Designing a minibinder against a DUF2288 protein

The target is a DUF2288 domain-containing protein from Myxococcota.

Target sequence: MSLREKLEAEVLPATWAALEPHARRNALFVVAEGTELVDAAVAVASDDQETVGRWIQDTTIRRPTLDEVTAWDEAPVAFYAIIVQPFVLCRPIG

Starting binder sequence: MSAERFRELAERRFRELLERYRGSSAAGRFGLLADFYEELAGLGPREELREVLEEYERLLRELRAQ

Structure prediction before any mutation:
């Protein structure tokens, strides 16, 4: 089983309540639309430094902004999420 | 801030990053790169600082390749 196949099976829906503690400890990252959540997880887990660096620089992978956290605190949305210890990568659903 | 001051701050932060990078795990290195780029974004790089950012991008590629 490939690393990608393993990680794809670990993607789960999550509530904001489940993710908020990770944001508070600066361990939550949002993956931009246009890049698969699983591909981001594979790049981080496999130490694909070139890809990870590029995605961080162009904000494909980034921490949520204060405005986003505030909005989700007030009107929680659901996410797809995957753990790449000690970090969590996520994307809002719809 | 001036371009000269931005370059000085960016260089100092990059050297601090290098000191921690060799000893970190794969996920740790991801976290260090994320911290570094977030700090640079917070400083608001200017167009006149493009040469400086290009130099650090080359060095970051070398760091990411280790």
């Amino acid at each position: 089983m490939s690393l990608r196949e393993k990680l794809e099976a670990e993607v789960l829906p999550a509530t904001w309540a489940a993710l908020e503690p990770h944001a508070r400890r600066n361990a939550l990252f949002v993956v931009a639309e246009g890049t698969e959540l699983v591909d981001a997880a594979v790049a981080v887990a496999s130490d694909d430094q070139e890809t990870v660096g590029r995605w961080i620089q162009d904000t494909t992978i980034r921490r949520p902004t204060l405005d986003e956290v505030t909005a989700w605190d007030e009107a929680p949305v659901a996410f797809y999420a995957i753990i790449v210890q000690p970090f969590v990568l996520c994307r809002p659903i719809g | 801030m001036s371009a000269e001051r931005f370059r000085e701050l960016a260089e100092r932060r990059f050297r601090e990053l290098l000191e921690r990078y060799r000893g970190s795990s794969a996920a740790g290195r991801f976290g260090l790169l994320a911290d570094f780029y977030e700090e640079l974004a917070g400083l608001g790089p200017r167009e006149e600082l493009r040469e400086v950012l290009e130099e650090y991008e080359r060095l970051l590629r070398e760091l990411r390749a280790q």

All structures and binding effects described here are predicted by computation, and none has been measured.

The first candidate, R29W, ranks lower than the starting design. Arg29, on the binder's second helix, forms a salt bridge with target Asp47. Tryptophan replaces that positive charge with a large neutral ring, and the binder can no longer be placed reliably. Losing the charge pair is a plausible cause.

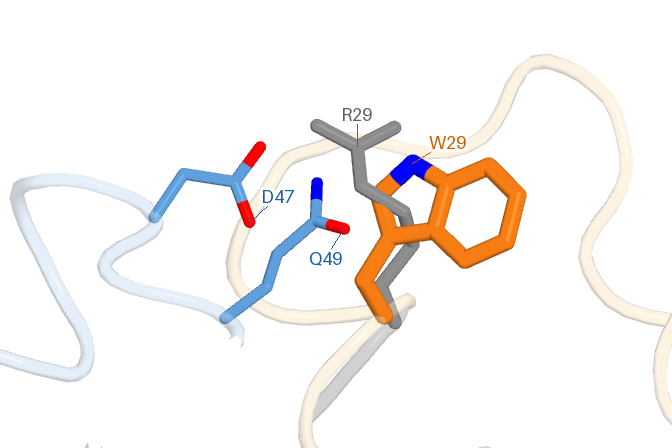
R29W laid onto the starting pose near target Asp47 and Gln49, with the old side chain gray, the new one orange and target residues blue. The close-ups each come from a single predicted structure, whose polar contacts are dashed; the text goes by what most predictions agree on, which may be fewer bonds.

F30W+A34F is predicted to destabilize the complex. Both positions lie on the second helix. Binder Phe30 sits among target Phe29, Val44, Val52, Ile56, Ile61 and Phe87, while binder Ala34 touches that same Phe29. Enlarging both may overcrowd this hydrophobic patch, but the resulting pose is too uncertain to tell.

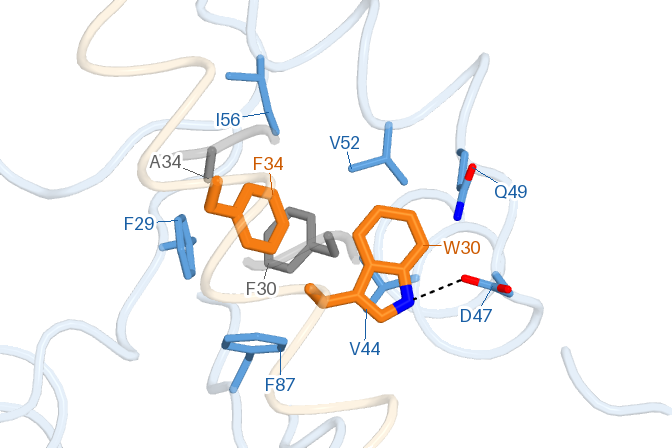
F30W+A34F, with target residues including Phe29, Val44, Ile56 and Phe87.

With A26R+Y37T, also on the second helix, the design ranks lower. Binder Ala26 rests against target Asp47, and binder Tyr37 covers target Ile56 and Gln57. Arginine could in principle pair with the aspartate, but it needs room, and threonine has much less reach than tyrosine. No dependable pose emerges, and either edit could be responsible.

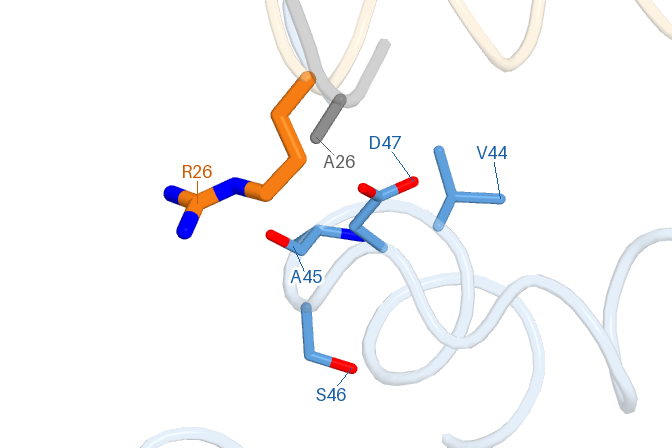
A26R beside target Val44, Ala45, Ser46 and Asp47.

The pair F30W+A34W is predicted to be deleterious. Two tryptophans replace the binder residues that share target Phe29, and the binding mode becomes uncertain. Excess bulk is again a reasonable guess. Since both aromatic pairs include F30W, they do not tell us whether position 34 alone can accept a ring.

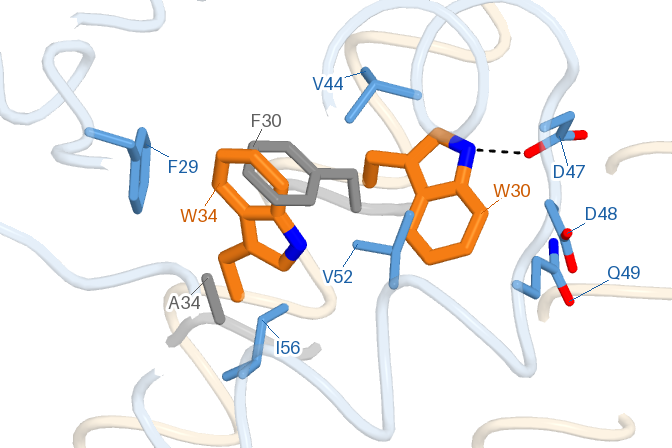
F30W+A34W, with target residues including Phe29, Val44, Val52 and Ile56.

A34P ranks lower, so the starting design remains the running best. The alanine's contact with target Phe29 gives way to a complex with no well-defined arrangement. Proline lacks the backbone NH needed for helical hydrogen bonding, so it probably distorts the helix that carries most of the interface.

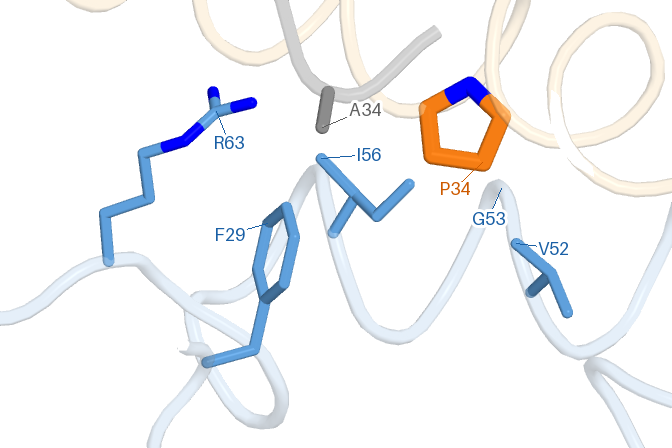
A34P laid onto the earlier pose, near target Phe29, Ile56 and Arg63.

A34Y is predicted to stabilize the complex greatly, and it becomes the running best. Where alanine reaches only target Phe29, tyrosine also lies against target Ile56, Arg62 and Arg63 and hydrogen bonds to the Arg63 backbone. Binder Ala26 gains a contact with target Ala45 as well. The ring appears to fill space that alanine leaves empty, extending the packing around binder Phe30.

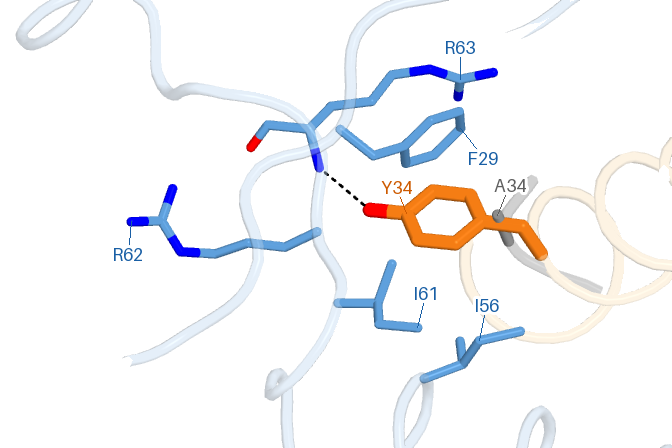
A34Y among target Phe29, Ile56, Ile61, Arg62 and Arg63.

Next comes E57V, on the third helix, which ranks higher and is carried forward. Binder Glu57 hydrogen bonds to target Gln57, whereas valine packs against target Gln49 and Glu50. Elsewhere, binder Leu33 meets target Ile56 and binder Arg50 meets target Gln57, while binder Tyr21 loses its packing with target Gln49. Even polar side chains offer carbon surfaces, and a compact valine may let the helix settle against them.

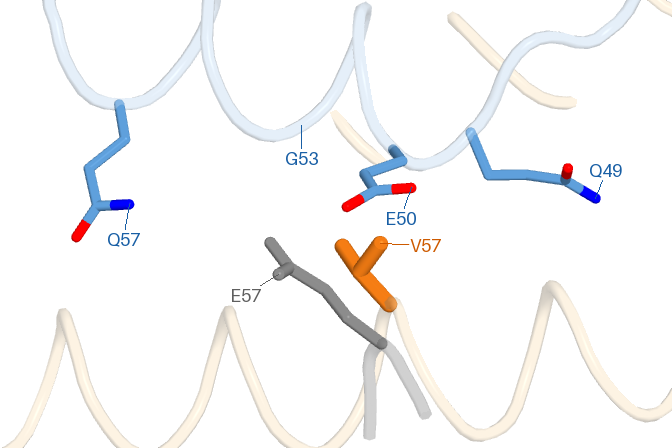
E57V with target Gln49, Glu50, Gly53 and Gln57.

R64M is predicted to be neutral and is not adopted. Near the end of the third helix, binder Arg64 forms a salt bridge with target Asp47, hydrogen bonds to the target backbone at Ser46 and Asp47, and leans on Asp47 and Gln49. Methionine only grazes those last two. The arginine's bonds may be worth little because water competes for exposed polar groups.

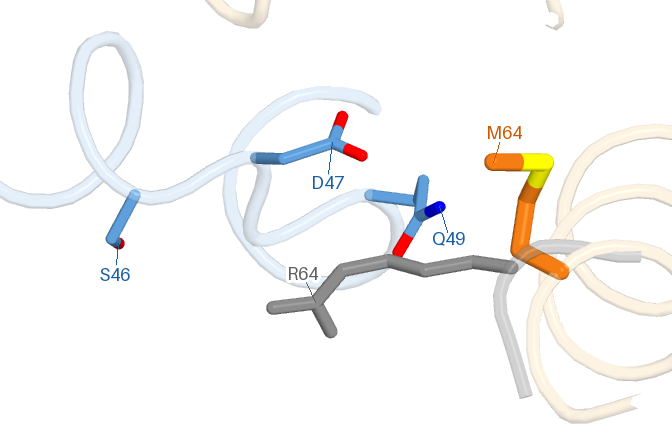
R64M near target Ser46, Asp47 and Gln49.

R5E ranks about level with the running best, which stays as it is. Neither side chain at this first-helix position keeps up any contact with the target, which probably explains why even a charge reversal matters so little.

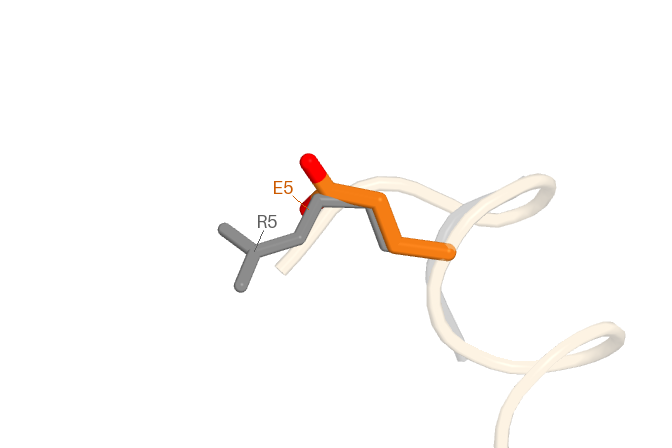
R5E, with no target residue close enough to be drawn.

The combination L53F+R64M is predicted to be beneficial, and both edits are kept. On the third helix, binder Leu53 touches target Gln57, and phenylalanine adds target Gly53. Binder Met64 just brushes target Gln49, and binder Tyr21 loses its hydrogen bond to that residue. Because R64M alone is neutral in the same background, the gain points to L53F. Glycine has no side chain, so it plausibly leaves a flat place for a ring on the target helix.

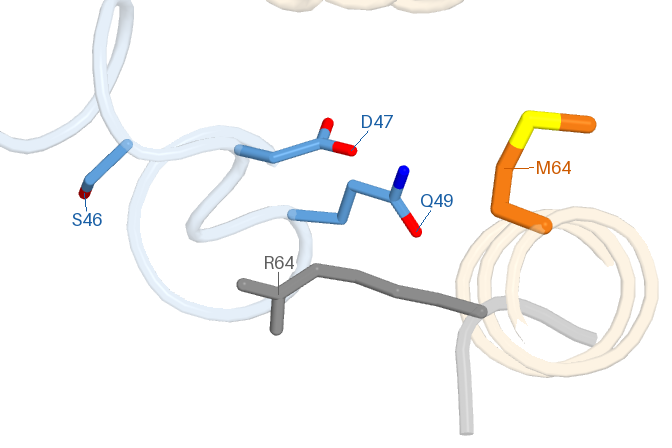
The R64M edit of this pair, with target Ser46, Asp47 and Gln49.

F30M+F53L ranks far lower. It takes one binder ring out of the hydrophobic patch and another away from target Gly53, leaving no trustworthy pose. Reversing L53F presumably costs something, and flexible methionine may fill the patch poorly, but their shares cannot be separated here.

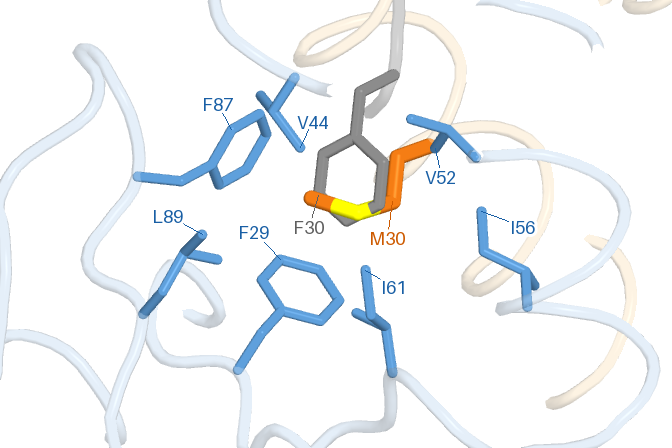
F30M amid target Phe29, Val44, Val52, Ile56, Ile61, Phe87 and Leu89.

On its own, F30N is predicted to destabilize the complex severely. A small polar amide replaces the ring that spans the target patch from Phe29 to Phe87, and the binder finds no convincing placement. Asparagine would probably leave a gap and bury polar atoms without partners. This single edit is the clearest evidence that binder Phe30 anchors the modelled interface.

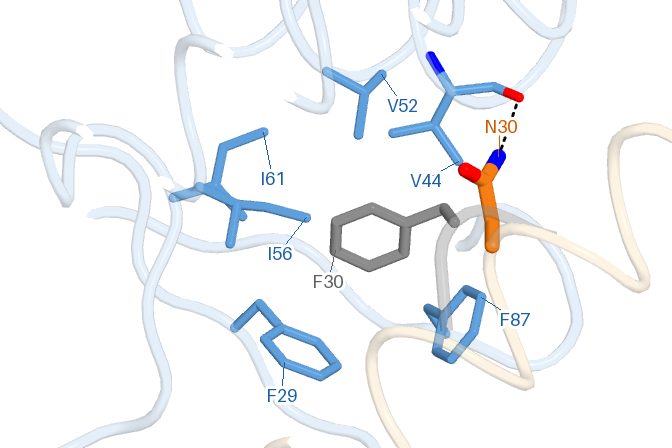
F30N amid target Phe29, Val44, Val52, Ile56, Ile61 and Phe87.

The third-helix edit L60Y ranks lower. Leucine and tyrosine both rest on target Gln49, so the larger side chain finds no new partner. Binder Arg61 gains packing against the same residue, but binder Ala27 loses target Phe87. The extra bulk may shift the binder away from a more useful hydrophobic contact.

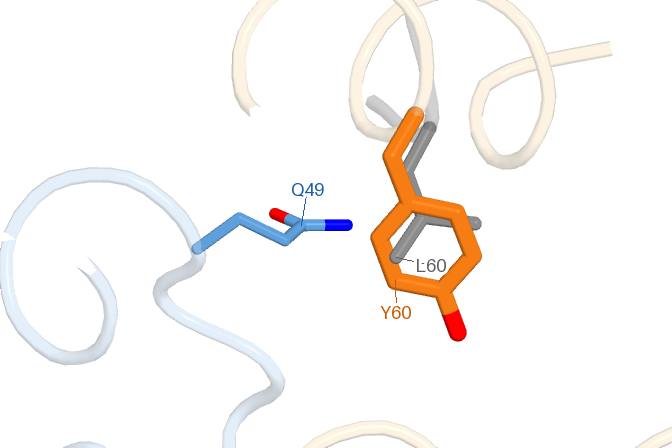
L60Y beside target Gln49.

A26K is predicted to be deleterious. Like alanine, lysine lies against target Asp47, and it forms no salt bridge despite their opposite charges. Binder Arg29 gains packing on that aspartate, while binder Ala27 trades target Phe87 for Val44. A long side chain here may disturb the seating of the second helix without any electrostatic reward.

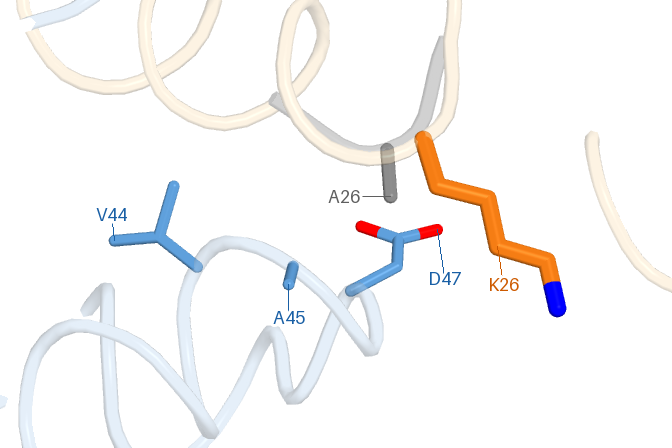
A26K near target Val44, Ala45 and Asp47.

For Y34M+M64R the predicted effect is neutral, and the running best is unchanged. Binder Met34 keeps target Phe29 and Ile56 and adds Ile61, but gives up Arg62 and Arg63, including the backbone hydrogen bond. Binder Arg64 again bonds with target Asp47, and binder Tyr21 and Tyr37 gain hydrogen bonds to target Gln49 and Gln57, respectively. Methionine may be an adequate substitute, or the gains elsewhere may mask a loss.

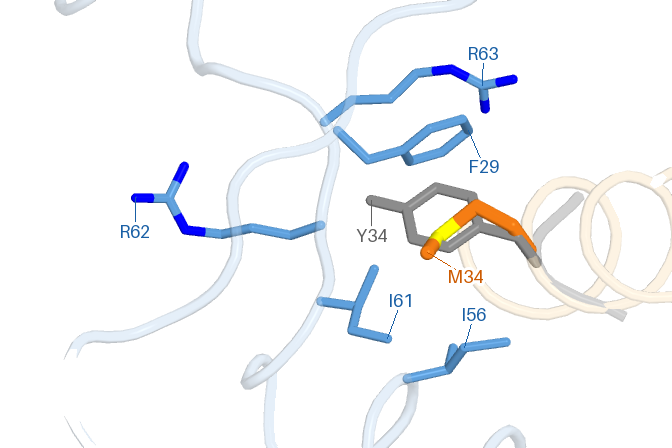
Y34M among target Phe29, Ile56, Ile61, Arg62 and Arg63.

Y37L+V57R is predicted to be strongly deleterious. Binder Leu37 holds on to target Ile56 but no longer reaches target Gln57. Binder Arg57 exchanges the valine's packing against target Gln49 and Glu50 for a hydrogen bond to the latter's backbone. Both edits reduce packing along the target helix, which the new bond apparently cannot offset, though neither can be blamed alone.

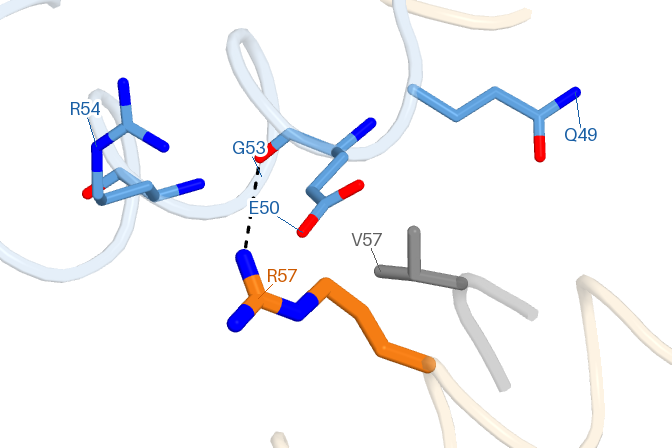
V57R with target Gln49, Glu50, Gly53 and Arg54.

The candidate carrying A27L+R61H ranks much lower. On the second helix, binder Ala27 touches only target Phe87, while leucine also reaches target Phe29, Val44 and Val52, and the binder adopts a different pose. On the third helix, His61 loses the arginine's salt bridge to target Glu50 and its hydrogen bond to target Gln49. Leucine may compete with binder Phe30 for the same patch, though the edits are not separated. Extra contacts at one residue need not improve the whole interface.

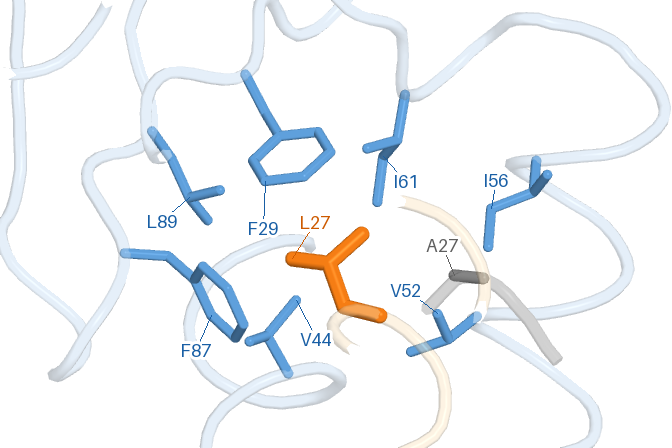
A27L with the old binder laid onto the new pose, near target Phe29, Val44, Val52 and Phe87.

Y34I is predicted to destabilize the complex markedly. Isoleucine retains target Phe29 and Ile56 but loses Arg62, Arg63 and the backbone hydrogen bond. New contacts elsewhere, such as binder Phe53 with target Ile56, do not compensate. Methionine also lacks that bond yet is tolerated alongside M64R, so isoleucine's shorter reach and branching near the backbone may be part of the problem.

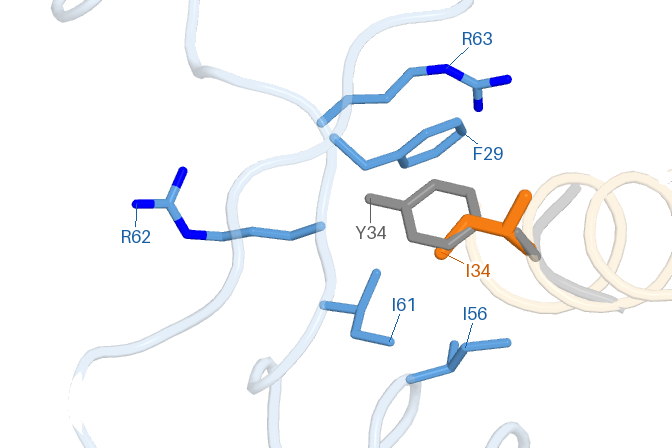
Y34I among target Phe29, Ile56, Ile61, Arg62 and Arg63.

R50E+R61H ranks higher and becomes the running best. On the third helix, binder Arg50 hardly reaches target Gln57, whereas glutamate packs against it and hydrogen bonds to it through both side chain and backbone. Binder His61 loses the arginine's polar bonds but stays against target Glu50. Among other shifts, binder Tyr21 gains a hydrogen bond to target Asp47, and binder Ala27 reaches target Val84. The closer hold on target Gln57 is a plausible source of the gain, but neither edit is tested alone.

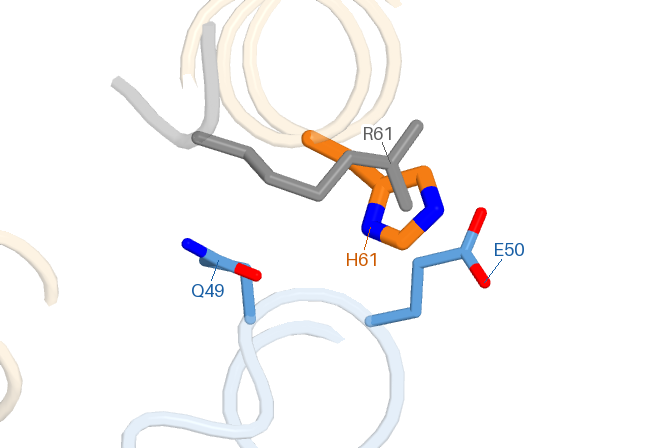
R61H near target Gln49 and Glu50.

This candidate is the best overall. It carries A34Y+R50E+L53F+E57V+R61H+R64M, ranks far higher than the starting design, and has a confidently predicted interface.

Final binder sequence: MSAERFRELAERRFRELLERYRGSSAAGRFGLLYDFYEELAGLGPREELEEVFEEYVRLLHELMAQ

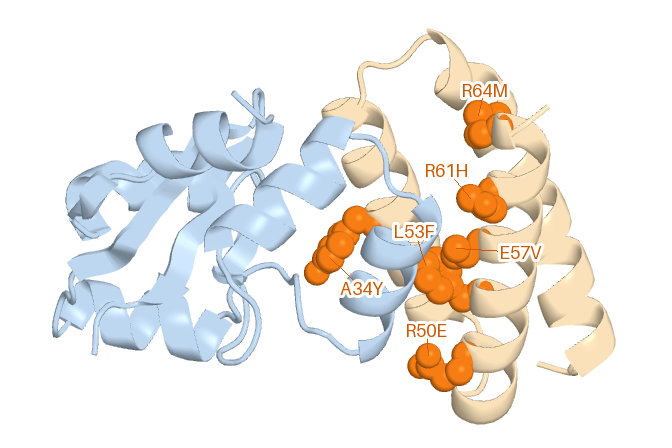
The whole final complex, with the target pale blue, the binder pale orange and side chains that differ from the start as orange spheres.

Against this target, the predictions favor a row of aromatic side chains on the binder's second helix. Phe30 occupies the target's hydrophobic patch, Tyr34 extends from that patch to the backbone of target Arg63, and Tyr37 covers target Ile56 and Gln57. Beside them, binder positions 26 and 27 seem best kept small. Complementary charges border this core, with binder Arg29 facing target Asp47 and binder Asp35 and Glu38 facing target Arg63, although those two binder acids are never varied.

On the binder's third helix, the predictions favor a ring at position 53 over target Gly53, a compact valine at 57, and leucine over tyrosine at 60. Binder Glu50, which hydrogen bonds to target Gln57, is favored together with binder His61, while position 64 accepts either arginine or methionine. The changes to avoid are replacing binder Phe30, putting proline or isoleucine at 34, swapping binder Arg29 for tryptophan, adding bulk at 26 or probably 27, and giving up the packing at 37 and 57 together.